The target was a peptidase from Micrococcaceae: MSPGAERRNQRVEQIMWEVVDRLFETWADELQGINFAVRTAPTSASLERATARGETVPLGVATVRQERRNPHRSTRHVVLFRRPIETSAVDEHHLAHIVADVVIELVSEFLNVPPEEIDPIYGTGPHR

The starting antibody Fv, numbered sequentially along each chain, was: VH: QVQLVQSGAEVKKPGASVKVSCKASGYTFRNALINWMRQAPGQGLEWMGWIRLLDSKTTYADKFQGRVTFTLDTSISTAYMELSRLRSDDTAVYYCARVEVDGGVGALAYWGQGTLVTVSS VL: DVVMTQSPLSLPVTLGQPASISCRSSQSDVASKGITRLHWYLQKPGQSPQLLIYLVSNRLSGVPDRFSGSGSGTDFTLKISRVEAEDVGVYYCMQKQRGRRTFGQGTKLEIK

Folding the sequences together gives this model.
Amino acid sequence: MSPGAERRNQRVEQIMWEVVDRLFETWADELQGINFAVRTAPTSASLERATARGETVPLGVATVRQERRNPHRSTRHVVLFRRPIETSAVDEHHLAHIVADVVIELVSEFLNVPPEEIDPIYGTGPHR
Amino acid sequence: QVQLVQSGAEVKKPGASVKVSCKASGYTFRNALINWMRQAPGQGLEWMGWIRLLDSKTTYADKFQGRVTFTLDTSISTAYMELSRLRSDDTAVYYCARVEVDGGVGALAYWGQGTLVTVSS
Amino acid sequence: DVVMTQSPLSLPVTLGQPASISCRSSQSDVASKGITRLHWYLQKPGQSPQLLIYLVSNRLSGVPDRFSGSGSGTDFTLKISRVEAEDVGVYYCMQKQRGRRTFGQGTKLEIK
Repeated sequence: MSPGAERRNQRVEQIMWEVVDRLFETWADELQGINFAVRTAPTSASLERATARGETVPLGVATVRQERRNPHRSTRHVVLFRRPIETSAVDEHHLAHIVADVVIELVSEFLNVPPEEIDPIYGTGPHR
Repeated sequence: QVQLVQSGAEVKKPGASVKVSCKASGYTFRNALINWMRQAPGQGLEWMGWIRLLDSKTTYADKFQGRVTFTLDTSISTAYMELSRLRSDDTAVYYCARVEVDGGVGALAYWGQGTLVTVSS
Repeated sequence: DVVMTQSPLSLPVTLGQPASISCRSSQSDVASKGITRLHWYLQKPGQSPQLLIYLVSNRLSGVPDRFSGSGSGTDFTLKISRVEAEDVGVYYCMQKQRGRRTFGQGTKLEIK
């Protein structure tokens, strides 16, 4: 991975962790057990699901995996897709809001709580 | 499964410090928290704070701010609680505990066996 | 600060009879509508606390169905429909608000 690409991955990941840390003030117990990560691009499976549903390229995914070493346990994963996120952003300010909205939406799927009730910043970003 | 095993009982004099260990076995999520509680003899439970395993971020209950320090040794899956400037009213059983996250529980379901700390002159 | 007040503090019960424990919070947990982070624990003699009921009314897996929780706002109740000898111990409610946890004083349940 090139140094420039690595720095861009680090920036999205840094923003993601800033959002997660903000959410921890209220939701620490509920966020425990969610693994957060950034990937460069969606998986083929994620793209196929979006296409089958007539949806745009996913900006992230929330998934559940069974643990190999403890099959009675499952792990929750929130994975952001850097390239689609960056393509959606017009500047750094907009990038930060997109990342926040994506994190909150995916966390909302696990918590079964509307995104607006998770974080008041949700949906307040620039619309361009 | 998940187990939390604490260090043995301690006897301390006023003014000393105590460091209680809590070793986790079984699986651990990196963003999990270890919570610390205490219970004075014949009294109820009192929350002292937590430490996040991912990055050692801490939160301390106001009553203990400035006297308690939580630390980690991730190489041996062990959390520590250190309480300084001990007083006789710090005599208590100290517990570590973790939240159960599966099924949306979100409550402290895994508790260590407790560590009795006695502070006497 | 949140104060959790339990009543009664001592509860002698005849074996096989119902029991009821009240917990009142000085402040409502309104961090999210529809979620009240109020939990119930039992500490049996000589043991660590064990979780019984989470989020007001949900029994943890393995907890007998004679235990039930209810309530809203600032008033919560734990009920045991038929007390058994193994139910002896101290019961605590706990509310989480703004990342902080506050326990009630405890209710000691004993068999008459």

All structures and binding effects here were computed, not measured, and may be mistaken.

We began with heavy-chain glycine 106 to tyrosine, in CDR-H3, and predicted affinity increased over the starting design. Glycine had only grazed target Asp29. Tyrosine lay against target Asp29 and Glu30 and hydrogen-bonded to Arg76, so its ring probably filled unused space. This variant became the parent, the best design so far and the base for further mutations.

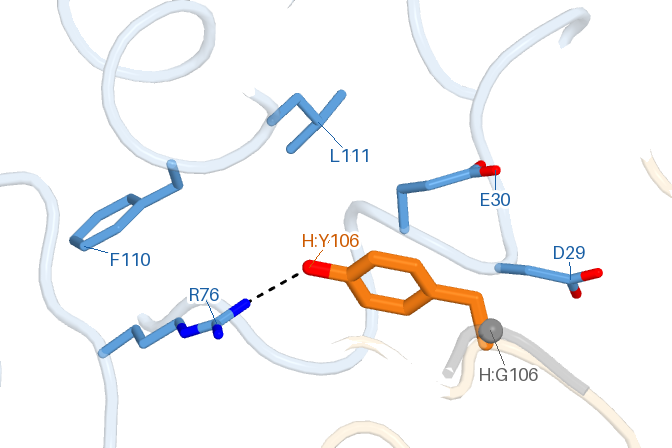
Heavy-chain glycine 106 to tyrosine, with the old residue gray, the new one orange and target residues, including Asp29, Glu30 and Arg76, blue. In every panel, a dashed line is a polar contact in that particular model; the discussion ignores those that don't recur across predictions.

The variant with heavy-chain leucine 33 to tryptophan, in CDR-H1, showed reduced predicted binding. Both side chains touched target Phe24 and Gln32, but the backbone hydrogen bond to that glutamine disappeared, as did a bond from heavy-chain Asn31. The bulkier ring may have displaced the loop, and leucine stayed.

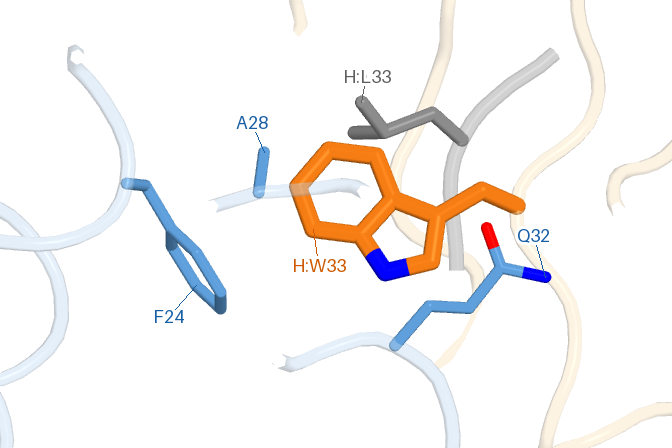
Heavy-chain leucine 33 to tryptophan, beside target Phe24, Ala28 and Gln32.

Heavy-chain alanine 32 to asparagine, in CDR-H1, with arginine 52 to tyrosine, in CDR-H2, was set against the parent, and modelled binding was far inferior. Alanine had hardly reached target Gln32, whereas arginine had formed a salt bridge with target Asp21 and rested on Phe24. Losing that bridge was a plausible cause, but the variant could not be placed reliably, leaving its contacts unknown.

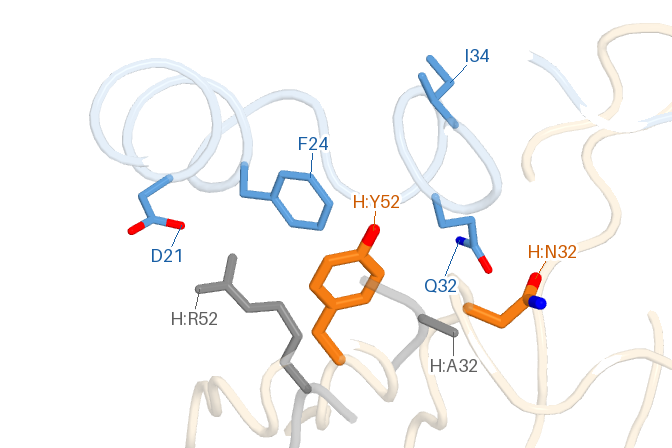
Heavy-chain alanine 32 to asparagine and arginine 52 to tyrosine, with target Asp21, Phe24 and Gln32.

With heavy-chain alanine 32 to glutamine and light-chain lysine 96 to arginine, in CDR-L3, the modelled complex seemed more tightly bound. The new glutamine still only brushed target Gln32. Arginine kept lysine's salt bridge to target Asp29, added one to Glu30 and hydrogen-bonded to the Thr26 backbone. Its broad charged group plausibly suited this acidic patch, although neither mutation was tested alone. Both entered the parent.

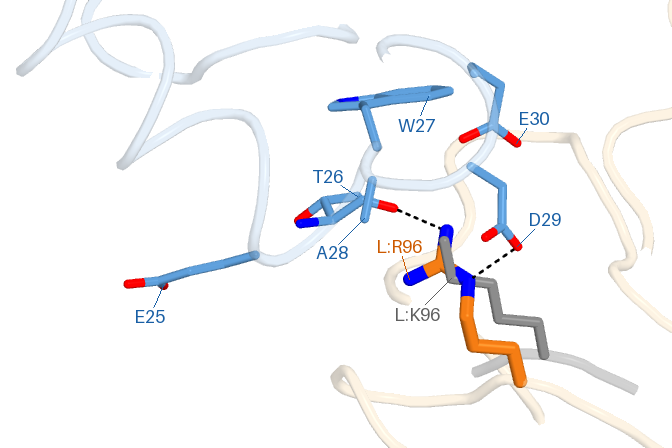
Light-chain lysine 96 to arginine, near target Thr26, Asp29 and Glu30.

For heavy-chain tyrosine 27 to lysine, in CDR-H1, with light-chain glycine 99 to arginine, in CDR-L3, predicted affinity declined. Where glycine had offered little, arginine paired with target Asp29. However, lysine found no stable replacement for tyrosine's packing against target Glu67, Arg73 and Thr75, and the antibody shifted on the target. Neither mutation was kept.

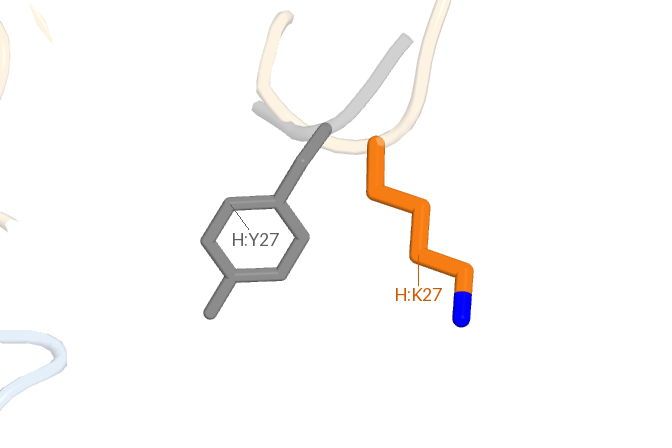
Heavy-chain tyrosine 27 to lysine, with the parent overlaid on the new pose.

When heavy-chain tyrosine 27 to glutamine and asparagine 31 to isoleucine were made in CDR-H1, binding was expected to be comparable. Glutamine replaced the ring's packing with a hydrogen bond to target Glu67. Isoleucine gave up hydrogen bonds to the target backbone for hydrophobic contact with target Trp17 and Leu31. These trades may have cancelled out, and the parent stood.

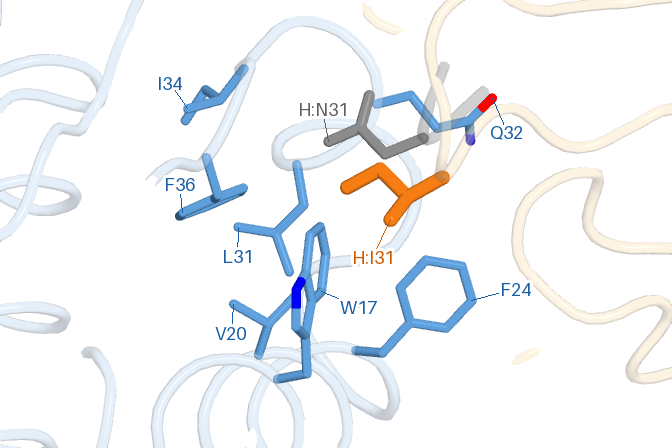
Heavy-chain asparagine 31 to isoleucine, among target Trp17, Leu31 and Gln32.

Following heavy-chain glycine 26 to aspartate and phenylalanine 29 to tyrosine, both in CDR-H1, predicted affinity rose above the parent's. Glycine had lacked a steady partner, while aspartate formed a salt bridge with target Arg73. Tyrosine kept the ring against target Gly33 and Thr75, reached Ile34 and, now carrying a hydroxyl, hydrogen-bonded to the backbone and side chain of Arg76. The backbones of heavy-chain Thr28 and Arg30 also bonded to target Asn35, suggesting a better-seated loop despite some losses at heavy-chain Asn31. Both mutations were carried forward.

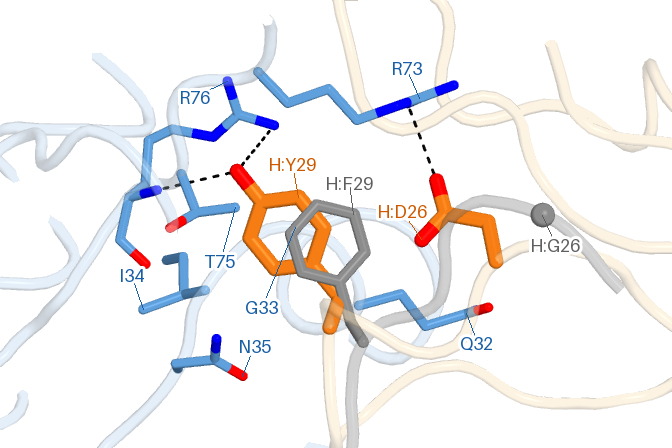
Heavy-chain glycine 26 to aspartate and phenylalanine 29 to tyrosine, with target Asn35, Arg73 and Arg76.

The variant combining heavy-chain arginine 52 to asparagine with light-chain arginine 37 to lysine, in CDR-L1, showed sharply reduced predicted binding. The short, neutral asparagine lost the salt bridge to target Asp21 and scarcely reached Phe24. Lysine held the target Thr26 backbone and touched Trp27, but no longer paired with Glu30. Either loss could have mattered, and both arginines stayed.

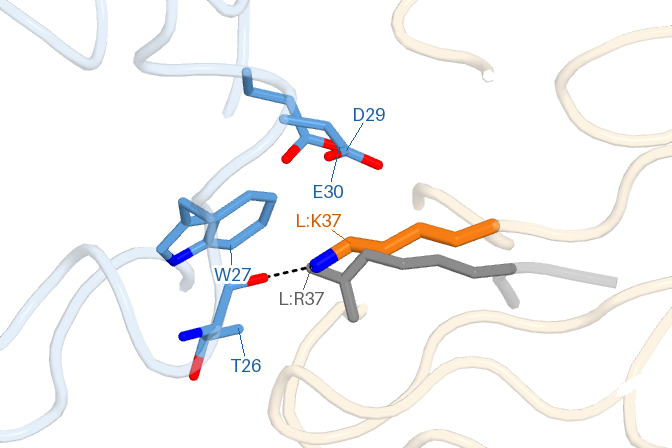
Light-chain arginine 37 to lysine, beside target Thr26, Trp27 and Glu30.

Light-chain serine 32 to arginine, in CDR-L1, was compared with the parent, and computed binding was essentially indistinguishable. Serine had skimmed target Thr26, while arginine stretched to Trp27 and Glu117. The added contact brought no evident benefit, so serine remained.

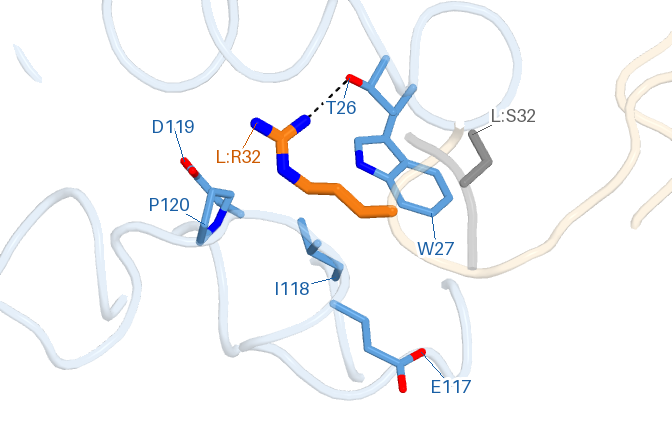
Light-chain serine 32 to arginine, near target Thr26, Trp27 and Glu117.

With heavy-chain aspartate 26 to methionine, the modelled complex seemed about as tightly bound. Methionine lay against target Arg73 in place of the salt bridge, suggesting that a negative charge was dispensable here. The parent was retained.

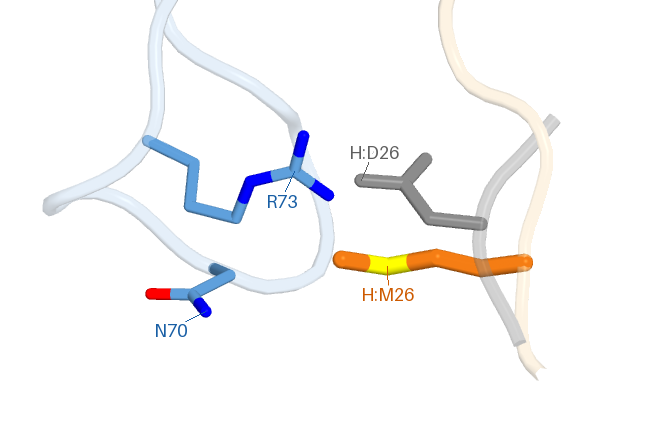
Heavy-chain aspartate 26 to methionine, with target Asn70 and Arg73.

For heavy-chain glutamine 32 to serine with aspartate 102 to tyrosine, the latter in CDR-H3, predicted affinity declined steeply. Serine largely lost the contact that glutamine now made with target Gln32. Tyrosine hydrogen-bonded to target Glu67 and Arg73 but gave up aspartate's salt bridge to Arg76, which also lost bonds from heavy-chain Tyr29 and Val101. That disruption may have outweighed the gains, and the pair was dropped.

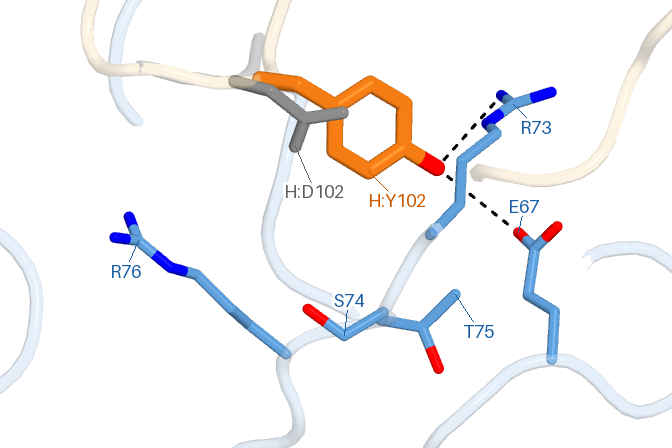
Heavy-chain aspartate 102 to tyrosine, near target Glu67, Arg73 and Arg76.

When heavy-chain tyrosine 29 to tryptophan was made, binding was expected to be poorer. Tyrosine's packing and its bonds to target Arg76 gave way to a glancing contact with Asn35, and the neighboring backbone bonds to that asparagine vanished. Tryptophan was probably too large for the site, and tyrosine stayed.

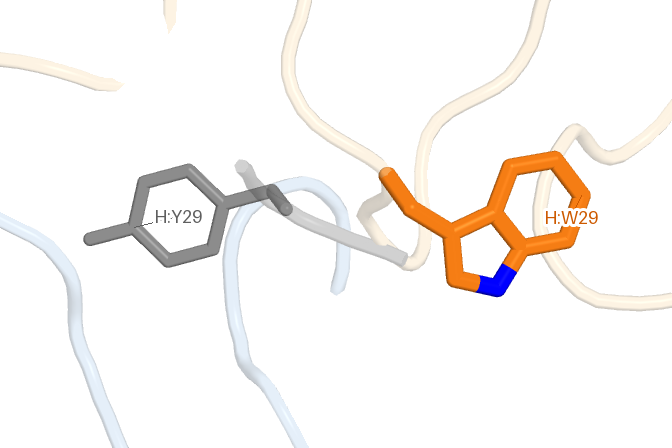
Heavy-chain tyrosine 29 to tryptophan, with the parent overlaid on the new pose.

Following heavy-chain glutamine 32 to glutamate and light-chain lysine 33 to aspartate, in CDR-L1, predicted affinity fell far below the parent's. Glutamate withdrew from target Gln32, while aspartate exchanged lysine's faint contact with target Glu117 for packing against Trp27. Heavy-chain Tyr29 also lost its bonds to target Arg76. Added negative charge plausibly suited this largely acidic surface poorly, and neither mutation was kept.

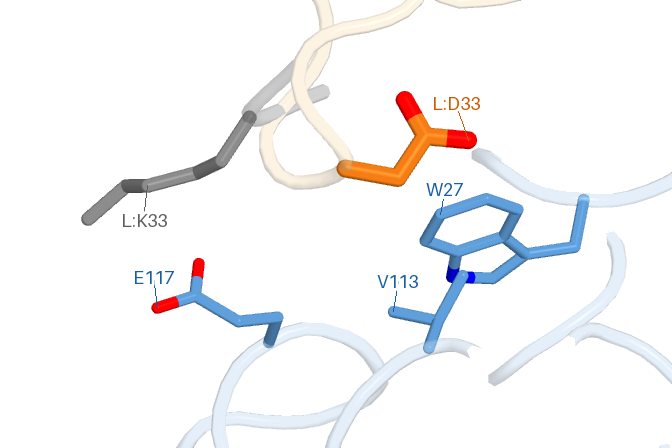
Light-chain lysine 33 to aspartate, beside target Trp27, Val113 and Glu117.

The variant with heavy-chain aspartate 26 to glycine and glutamine 32 to tyrosine showed weaker predicted binding. Glycine replaced the salt bridge to target Arg73 with a backbone hydrogen bond, and tyrosine reached target Gly33 as well as Gln32. Meanwhile, heavy-chain Tyr29 lost its packing against target Gly33 and Ile34, so the two rings may have competed for room. The parent stood.

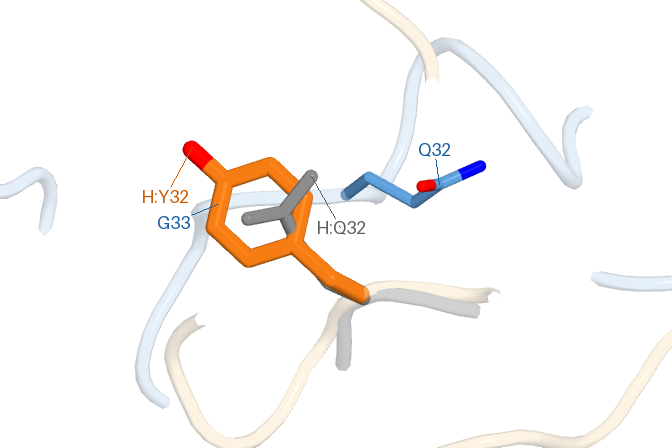
Heavy-chain glutamine 32 to tyrosine, with target Gln32 and Gly33.

Heavy-chain leucine 33 to tyrosine with light-chain isoleucine 35 to leucine, in CDR-L1, was set against the parent, and modelled binding was far inferior. Local contacts did not explain this: tyrosine preserved those with target Phe24 and Gln32, and the new leucine kept target Trp27 while adding Glu30. Elsewhere, heavy-chain Thr28 and Tyr29 lost hydrogen bonds, perhaps reflecting a disturbed CDR-H1. The pair was discarded.

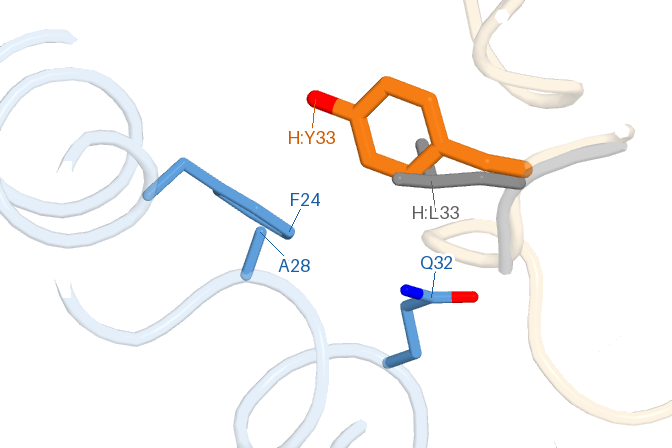
Heavy-chain leucine 33 to tyrosine, beside target Phe24, Ala28 and Gln32.

The best design overall, predicted to bind far better than the start, carried heavy-chain Asp26, Tyr29, Gln32 and Tyr106 with light-chain Arg96: VH: QVQLVQSGAEVKKPGASVKVSCKASDYTYRNQLINWMRQAPGQGLEWMGWIRLLDSKTTYADKFQGRVTFTLDTSISTAYMELSRLRSDDTAVYYCARVEVDGGVYALAYWGQGTLVTVSS VL: DVVMTQSPLSLPVTLGQPASISCRSSQSDVASKGITRLHWYLQKPGQSPQLLIYLVSNRLSGVPDRFSGSGSGTDFTLKISRVEAEDVGVYYCMQRQRGRRTFGQGTKLEIK

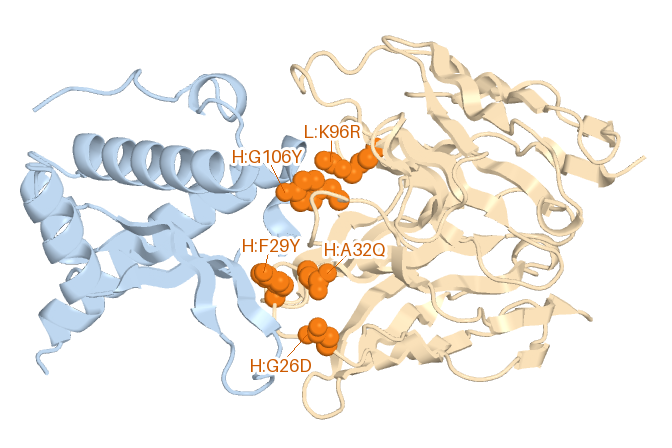
The final complex, with the target pale blue, the antibody pale orange and side chains differing from the start as orange spheres.

So what did this target want? The predictions favored positive side chains facing its acidic helical surface: heavy-chain Arg52 at target Asp21, and light-chain Arg37, Arg96 and Arg101 around target Asp29 and Glu30. They favored tyrosine at heavy-chain 106 to cover that same patch, and heavy-chain Tyr29 and Asp102 to hold target Arg76 through hydrogen bonds and opposite charge. At heavy-chain 33, a medium-sized hydrophobic leucine suited target Phe24 and Gln32, while heavy-chain 26 and light-chain 32 tolerated change.

The predictions disfavored tryptophan at heavy-chain 29 or 33. Less certainly, because those mutations came in pairs, they argued against replacing heavy-chain Arg52 or Asp102, or adding acids at heavy-chain 32 and light-chain 33. Above all, they favored preserving the hydrogen bonds from CDR-H1 to target Asn35 and Arg76 over gaining contacts at their expense.